# Shaping a nanobody against the glycine cleavage system H protein

Let us begin with a glutamate. It sits on a strand of our target, the glycine cleavage system H protein from Oligoflexia, and offers a partner a charged tip, a short stretch of hydrocarbon and a polar backbone.

Here is the target: MPTSLPNELKYTKEHEWIRIEGDKASIGVTGFALEQLGDVVYIELPAIGSSLVAHKAFGTIESTKAVSELFSPATGKVVEINNAIVDAPESLVADAYHKGWLVKVEIAKQPEELMTADEYEKYISGAQ

And here is our starting nanobody: EVQLLESGGGEVQPGGSLRLSCAASGFTISDDAVSWYRQAPGKQREWVSTILRSGRTYYAESVKGRFTISRDNAKNTLYLQMSSLRAEDTAVYYCAKSDNPLVFYKNDENIDYWGQGTLVTVKP

Predicted structure:
């Protein structure tokens, strides 16, 4: 259901979300991105211990018809990977914003250029 | 308006090389995923190669190791360096982009802009 964006999340123009809890964060893809991709069949994520750089690619998500790069909302170090989603990528669409997190990171600095849910909703509506 | 203009096609012997160019206007080439497709006589258009916004490149299996996609951001131009050419590479080559710059598509159903094409003929 793309009509309800969690208000506690922040969003990027690359269609990722971030949940910030102190110096830790979870990162995933939005329901809008999943609608654009269709049936997800493969996800490639970096190894635990990898460094992410804000606005740089850190992985890929592939569907039956398309491939998208995953761009990090934040600069930090990967401390956890969601293997359940990697092992069953088709399950991502069922709960993109909670169980659908992809990586957890220890944030090196506060992220910039993030959108609120309202700003992101306007962004994707204008792109239509 | 978005425009794509291919050039550099011609006749070549098997094993030869050609470099195709695609001059882009109406958008900044480094802001989008941009691709090469080809269409052989009597066949469907097929994907050849893509360069993503990040600069990461992807190739169809039939051309991997022989073709190199690149871009020159100062000239707003996409390139396809073709080497070790074979008769089955004979086709009209097109550069292409979608309105969605973050995603490349493995088929031509979601491509919004095409060039006019440039013919590559590899002699038998």
């Amino acid at each position: 259901m793309p009509t309800s964006l969690p208000n506690e999340l922040k969003y990027t123009k690359e269609h990722e979300w971030i949940r910030i809890e102190g110096d830790k964060a979870s990162i995933g893809v939005t329901g809008f991105a999943l609608e654009q991709l269709g049936d997800v069949v493969y996800i490639e994520l970096p190894a635990i211990g990898s460094s992410l750089v804000a606005h740089k690619a850190f992985g890929t998500i592939e569907s039956t018809k398309a491939v998208s790069e995953l761009f990090s909302p934040a600069t930090g170090k990967v401390v956890e990977i969601n293997n359940a989603i990697v092992d069953a990528p088709e399950s991502l669409v069922a709960d993109a914003y909670h169980k659908g997190w992809l990586v957890k990171v220890e944030i090196a600095k506060q992220p910039e250029e993030l959108m609120t849910a309202d700003e992101y909703e306007k962004y994707i509506s204008g792109a239509q | 308006e978005v425009q794509l203009l291919e050039s550099g096609g011609g006749e070549v012997q098997p094993g030869g090389s050609l470099r195709l160019s695609c001059a882009a206007s109406g958008f900044t080439i480094s802001d989008d995923a941009v691709s090469w497709y080809r269409q052989a006589p009597g066949k469907q258009r097929e994907w050849v190669s893509t360069i993503l916004r990040s600069g990461r490149t992807y190739y169809a299996e039939s051309v991997k190791g022989r073709f190199t996609i690149s871009r020159d951001n100062a000239k707003n131009t996409l390139y396809l360096q073709m080497s070790s050419l074979r008769a089955e590479d004979t086709a009209v080559y097109y550069c292409a982009k979608s309105d969605n710059p973050l995603v490349f598509y493995k088929n031509d159903e979601n491509i919004d802009y095409w060039g006019q094409g440039t013919l590559v003929t590899v002699k038998p």

We number each chain sequentially, without an antibody scheme, which makes that glutamate E69. From the binder's CDR2, L52 and R56 rest against it and S54 hydrogen-bonds to it, while R53 and R56 form salt bridges with target E14 and E44, respectively. In CDR3, V103 lies against target V67, Y105 meets target A66, and K106 pairs backbones with target K65.

Every structure and binding outcome here is a computational estimate, and none has been measured. Each design is built from, and compared with, the best so far, which we call the template.

## 1. K106Y/E109D

We start in CDR3 with K106Y/E109D, and predicted affinity increases. Y106 keeps the backbone hydrogen bond to target K65 and lays its ring against K65 and V67, while binder L102 gains contact with target F71. Position 109 has no stable contact either way. Removing a lysine beside a target lysine may help, but we cannot separate the substitutions. Both enter the template.

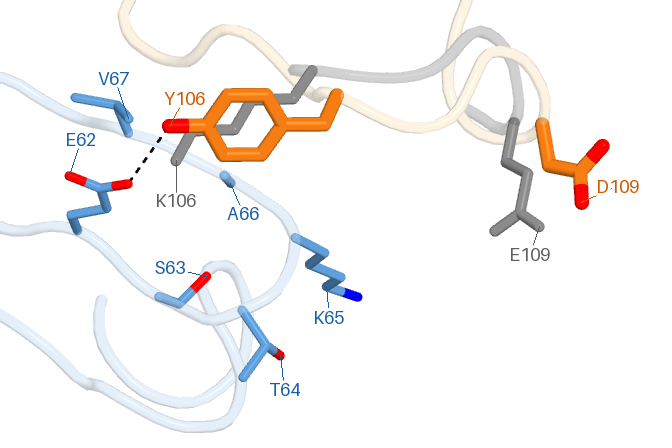
K106Y/E109D near target K65, A66 and V67, with old side chains in gray, new ones in orange and target residues in blue. In every panel, a dashed line is a polar contact in that particular model; some don't hold up in repeat predictions, and the text doesn't count them.

## 2. L52I

With L52I in CDR2, the predicted effect is strongly negative. Leucine rests on target E69, whereas the isoleucine design cannot be placed reliably. Branching closer to the backbone may spoil a close fit, and we keep leucine.

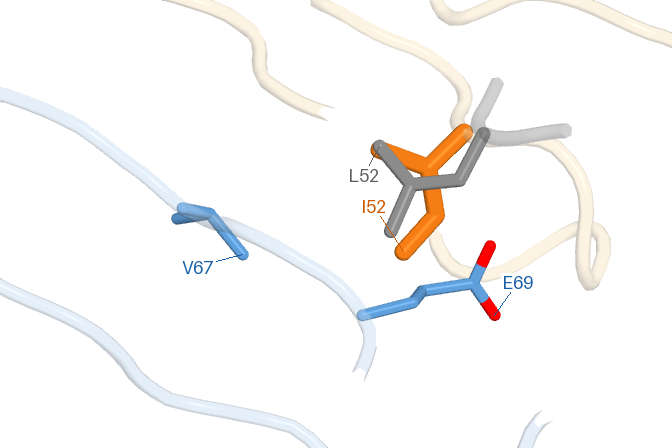
L52I beside target V67 and E69.

## 3. F104L

F104L, in CDR3, scores below the template. Phenylalanine lies against target V67 and pairs backbones with it; leucine touches target A66 instead. The pose shifts, bringing some new contacts but moving binder L102 off target E14 and F71. The ring, which we retain, probably helps hold the loop in register with the strand.

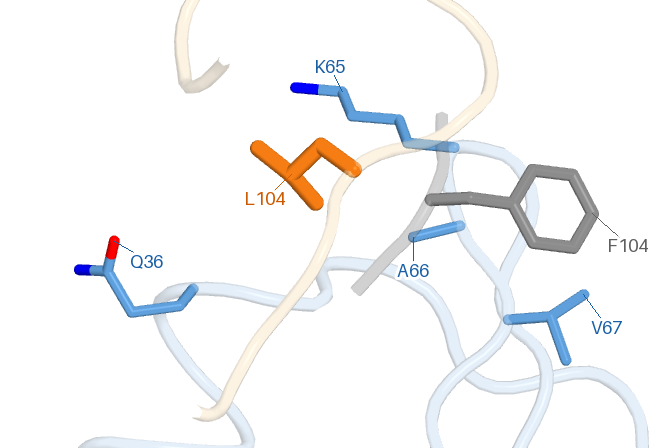
F104L with target Q36, K65, A66 and V67.

## 4. A33P/V103I/Y105T/Y106R

Next comes A33P/V103I/Y105T/Y106R, and predicted affinity decreases. In the template, A33 of CDR1 has no lasting contact, while V103, Y105 and Y106 cover the target from K65 to S68. The new pose is too uncertain to single out a cause, and nothing carries forward.

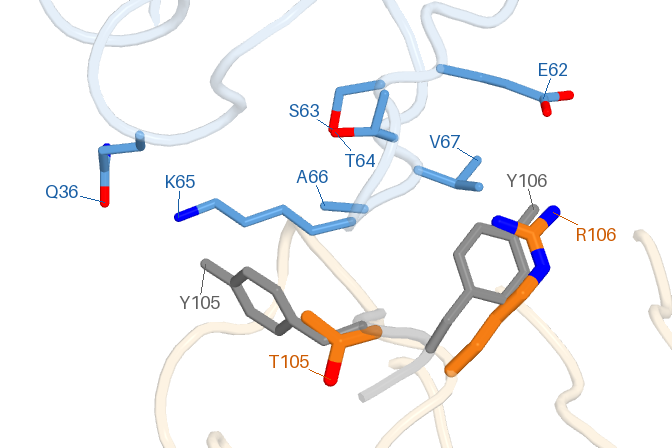
Y106R and Y105T near target Q36 and the stretch from E62 to V67.

## 5. S54Y/N110D

S54Y/N110D scores far below the template. Binder S54 hydrogen-bonds to target E69, whereas N110 in CDR3 has no regular partner. A bulky ring may not fit where serine does, but with paired substitutions and no dependable pose, that is conjecture. The template stands.

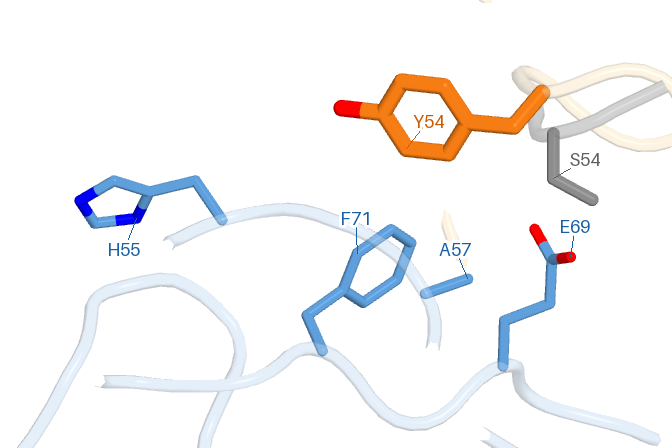
S54Y among target H55, A57, E69 and F71.

## 6. L102S

For L102S in CDR3, the predicted effect is large and positive. Leucine leans on target E14 and F71. Serine keeps the F71 contact and forms a backbone-to-backbone hydrogen bond with target E69. A smaller side chain plausibly lets the main chain approach the strand, and this design becomes our template.

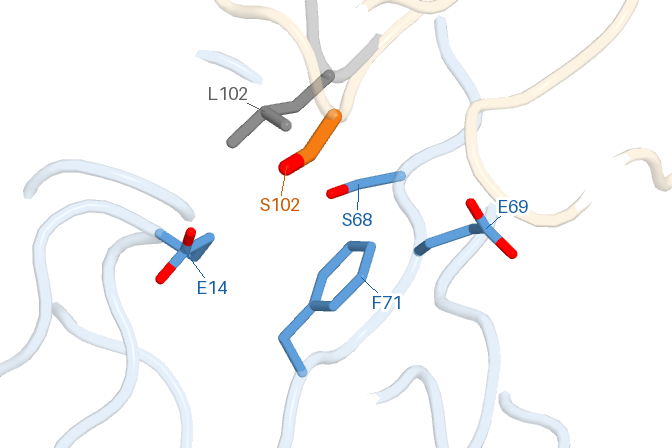
L102S with target E14, S68, E69 and F71.

## 7. I111V

I111V trims a CDR3 side chain, and predicted affinity increases. Neither residue holds a contact with the target, so the interface does not explain the gain. We carry valine forward.

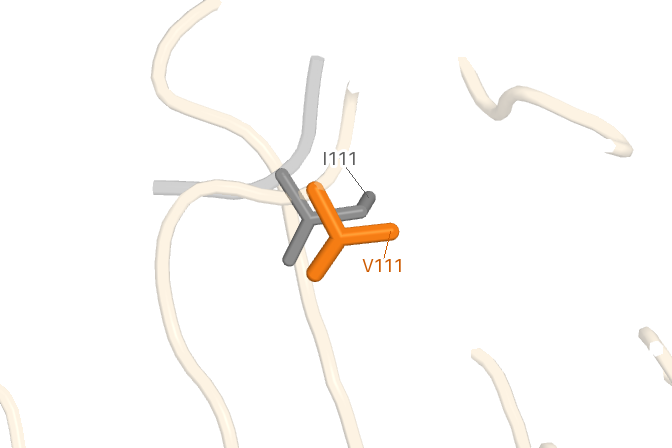
I111V, with no target residue near enough to draw.

## 8. P101R

P101R leaves predicted affinity about the same. Proline has no stable partner at this CDR3 position, while arginine forms a salt bridge with target E14. The cost of desolvating the charges or loosening the loop may offset the attraction. The template is unchanged.

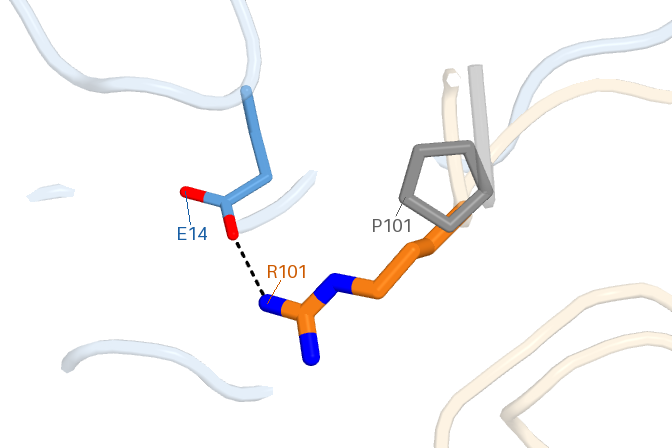
P101R beside target E14.

## 9. R56K/Y106F

R56K/Y106F scores roughly level with the template. Lysine preserves the salt bridge to target E44. Phenylalanine keeps the backbone bond to target K65 and lies along T64 through V67. This suggests that a positive charge at 56 and a ring at 106 can take either form, though we stay with R56 and Y106.

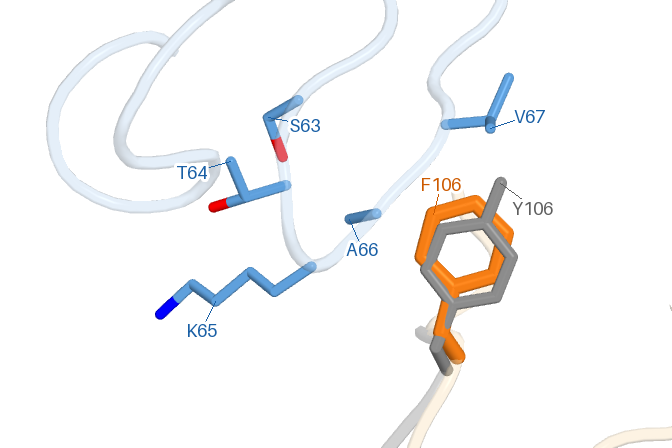
Y106F along target S63 through V67.

## 10. L52Y

With L52Y, predicted affinity decreases sharply. Tyrosine still touches target E69, and it also meets target V67 and hydrogen-bonds to its backbone. Binder S102 and Y106 gain hydrogen bonds too, but R53 and S54 lose their backbone bonds to target E69. The larger ring seems to unseat CDR2 at a cost the new contacts cannot repay, so leucine stays.

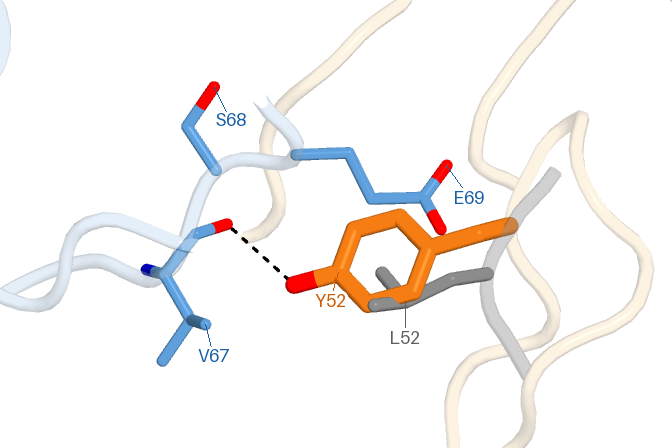
L52Y beside target V67, S68 and E69.

## 11. Y105S

Y105S, in CDR3, has a strongly negative predicted effect. Tyrosine covers target K65 and A66, and the serine design yields no trustworthy pose. In this version of the loop, the ring's packing appears hard to spare, and the template stays as it is.

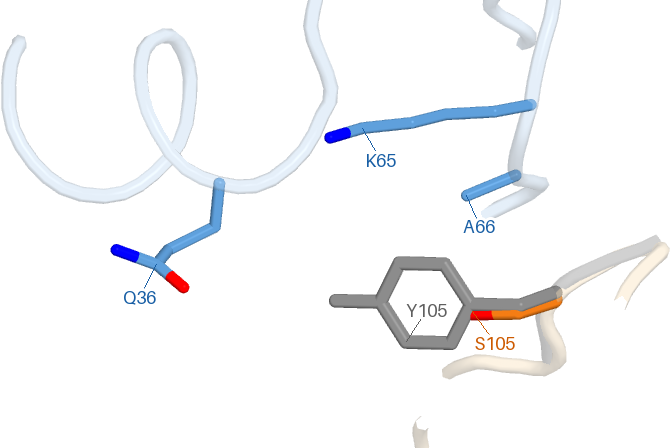
Y105S near target Q36, K65 and A66.

## 12. S102Y

S102Y scores far below the template. Tyrosine retains the backbone pairing with target E69, adds a backbone hydrogen bond to target S68, and presses against target E14, H15 and F71. Those contacts alone do not explain the loss. Since serine outscores both leucine and tyrosine, crowding is a reasonable inference, and we keep serine.

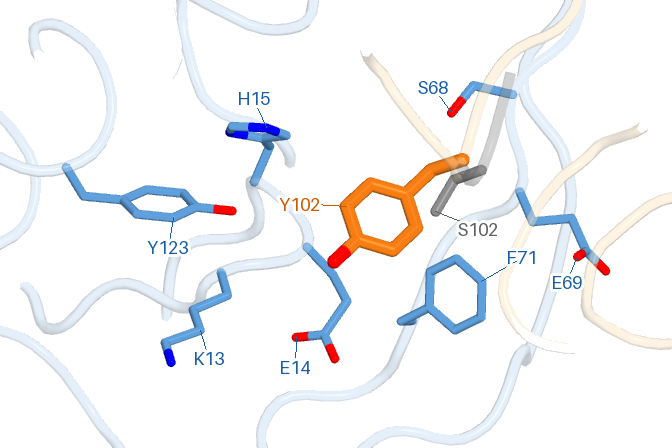
S102Y among target E14, H15, S68, E69 and F71.

## 13. R53W/S54K/F104W

For R53W/S54K/F104W, predicted affinity decreases steeply. In the template, R53 and S54 hydrogen-bond to target E69, R53 also rests on target F71, and F104 pairs with target V67. Enlarging them together may disrupt the fit along the strand, although no reliable pose shows how. We adopt none of them.

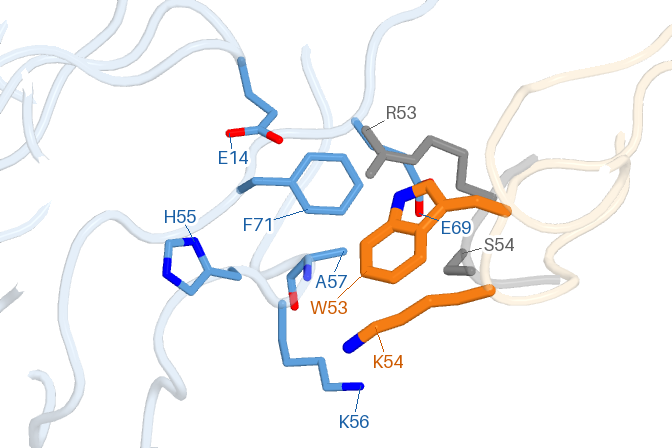
R53W and S54K, laid onto the earlier design's pose, near target E14, E69 and F71.

## 14. L52H/Y106I/N110W

The predicted effect of L52H/Y106I/N110W is large and negative. Beforehand, L52 rests on target E69, Y106 holds target K65, and N110 just grazes that lysine. Afterwards the binder's placement is uncertain. The other substitutions at 52 make histidine a suspect, but it is not isolated here. The template stands.

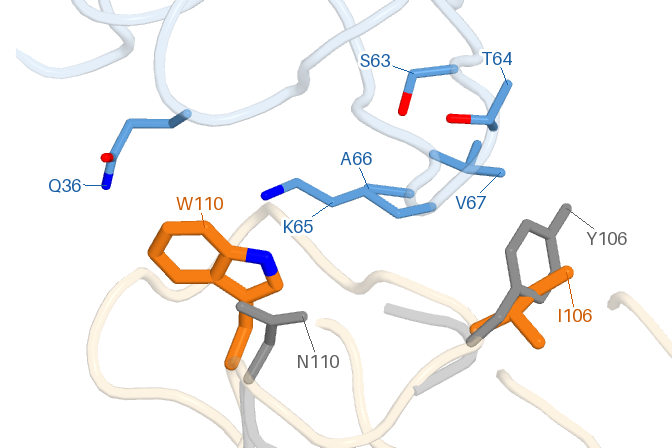
Y106I and N110W, laid onto the earlier design's pose, near target Q36, K65 and V67.

## 15. R56S/Y105Q

R56S/Y105Q scores far below the template. It removes the charge that pairs with target E44 and the ring that covers target K65 and A66. Either loss could matter, and without a credible pose we cannot say which. Neither substitution is kept.

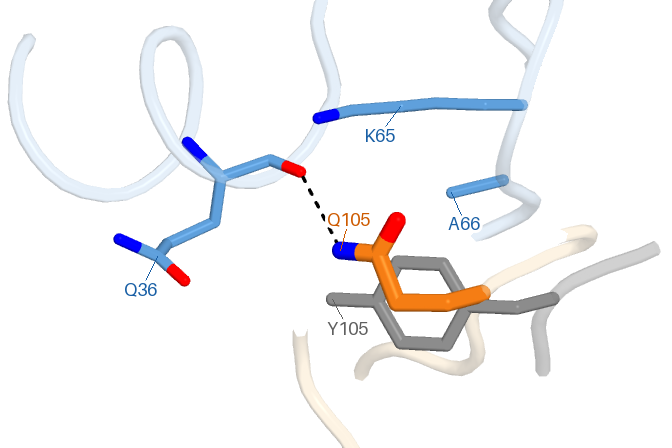
Y105Q near target Q36, K65 and A66.

## 16. P101R/V103M/Y105S/N110L

P101R/V103M/Y105S/N110L reworks CDR3, and the predicted effect is positive. Where valine touches target S68, methionine also reaches A66 and the helix residues Q36 and L37. R101 bridges to target E14, S105 still meets target A66, and L110 settles against target Q36. Binder N100 gains a hydrogen bond to that glutamine, and D109 a salt bridge to target K65.

Recall that P101R alone is neutral and Y105S alone is very costly. New packing against the helix may compensate for the missing ring, but the credit belongs to the whole set, which becomes the template.

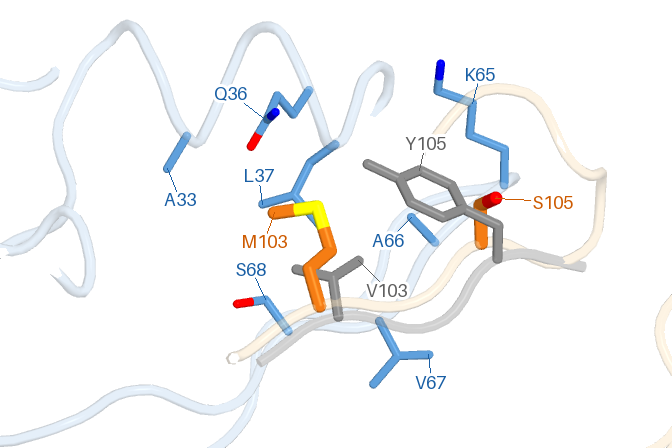
V103M and Y105S with target A33, Q36, L37, A66 and S68.

## 17. N100R

With N100R in CDR3, predicted affinity decreases greatly. Asparagine hydrogen-bonds to target Q36, while arginine merely lies against it. A short amide seems better placed to pair with this glutamine than a long, charged chain, so we keep N100.

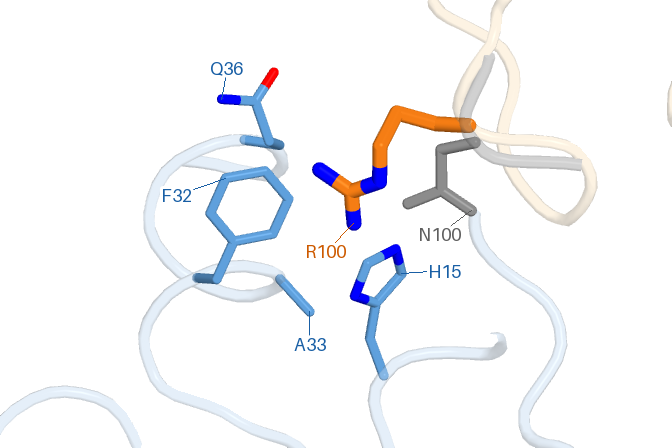
N100R near target H15, F32, A33 and Q36.

## 18. A33P/D99K/D109Y

A33P/D99K/D109Y scores above the template. Binder position 33 still has no stable contact, and K99 only brushes target Q36 and A127. At 109, the salt bridge to target K65 gives way to a ring that lies against K65 and Q36 and hydrogen-bonds to the Q36 backbone. Binder R101 now also rests on target K13 and E14, and S102 bonds to the E14 backbone. Tyrosine makes the most visible change, but its share is unknown. We keep all three.

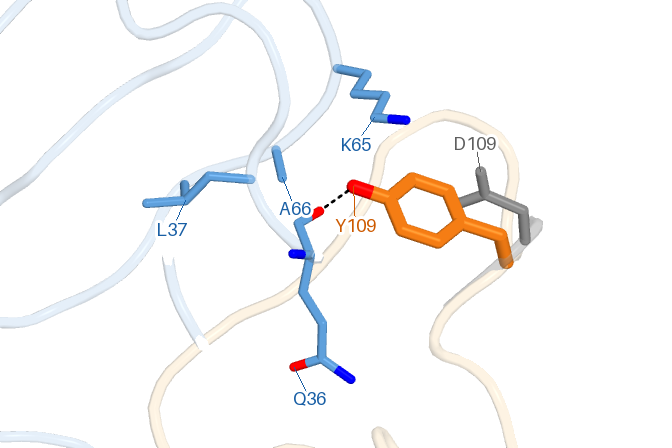
D109Y with target Q36, L37, K65 and A66.

## What this target wants

Design 18 is the best overall. It scores far above the starting nanobody, and its interface is predicted with confidence.

Here is its sequence: EVQLLESGGGEVQPGGSLRLSCAASGFTISDDPVSWYRQAPGKQREWVSTILRSGRTYYAESVKGRFTISRDNAKNTLYLQMSSLRAEDTAVYYCAKSKNRSMFSYNDYLVDYWGQGTLVTVKP

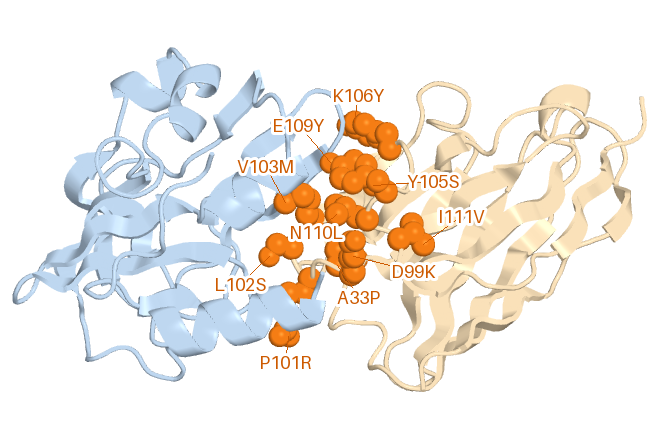
The whole final complex, with the target in pale blue, the binder in pale orange and side chains that differ from the start as orange spheres.

The predictions favor a CDR3 that runs backbone to backbone along the target, with binder positions 102, 104 and 106 paired to target E69, V67 and K65. They prefer a small serine at 102, phenylalanine at 104 and, apparently, an aromatic ring at 106. Toward the target helix around Q36, they favor a short amide at 100. Binder M103, Y109 and L110 also pack there, though each is supported only in combination.

In CDR2, the predictions favor leucine at 52 against target E69. The best designs also keep a small hydrogen-bonding residue at 54 and positive charges at 53 and 56, facing target E14 and E44.

What they disfavor is reshaping binder L52, adding bulk at 102, exchanging the ring at 104 for leucine, placing arginine at 100, or shrinking Y105 to serine on its own. Extra contacts do not ensure higher predicted affinity, particularly when they cost hydrogen bonds to the glutamate we began with.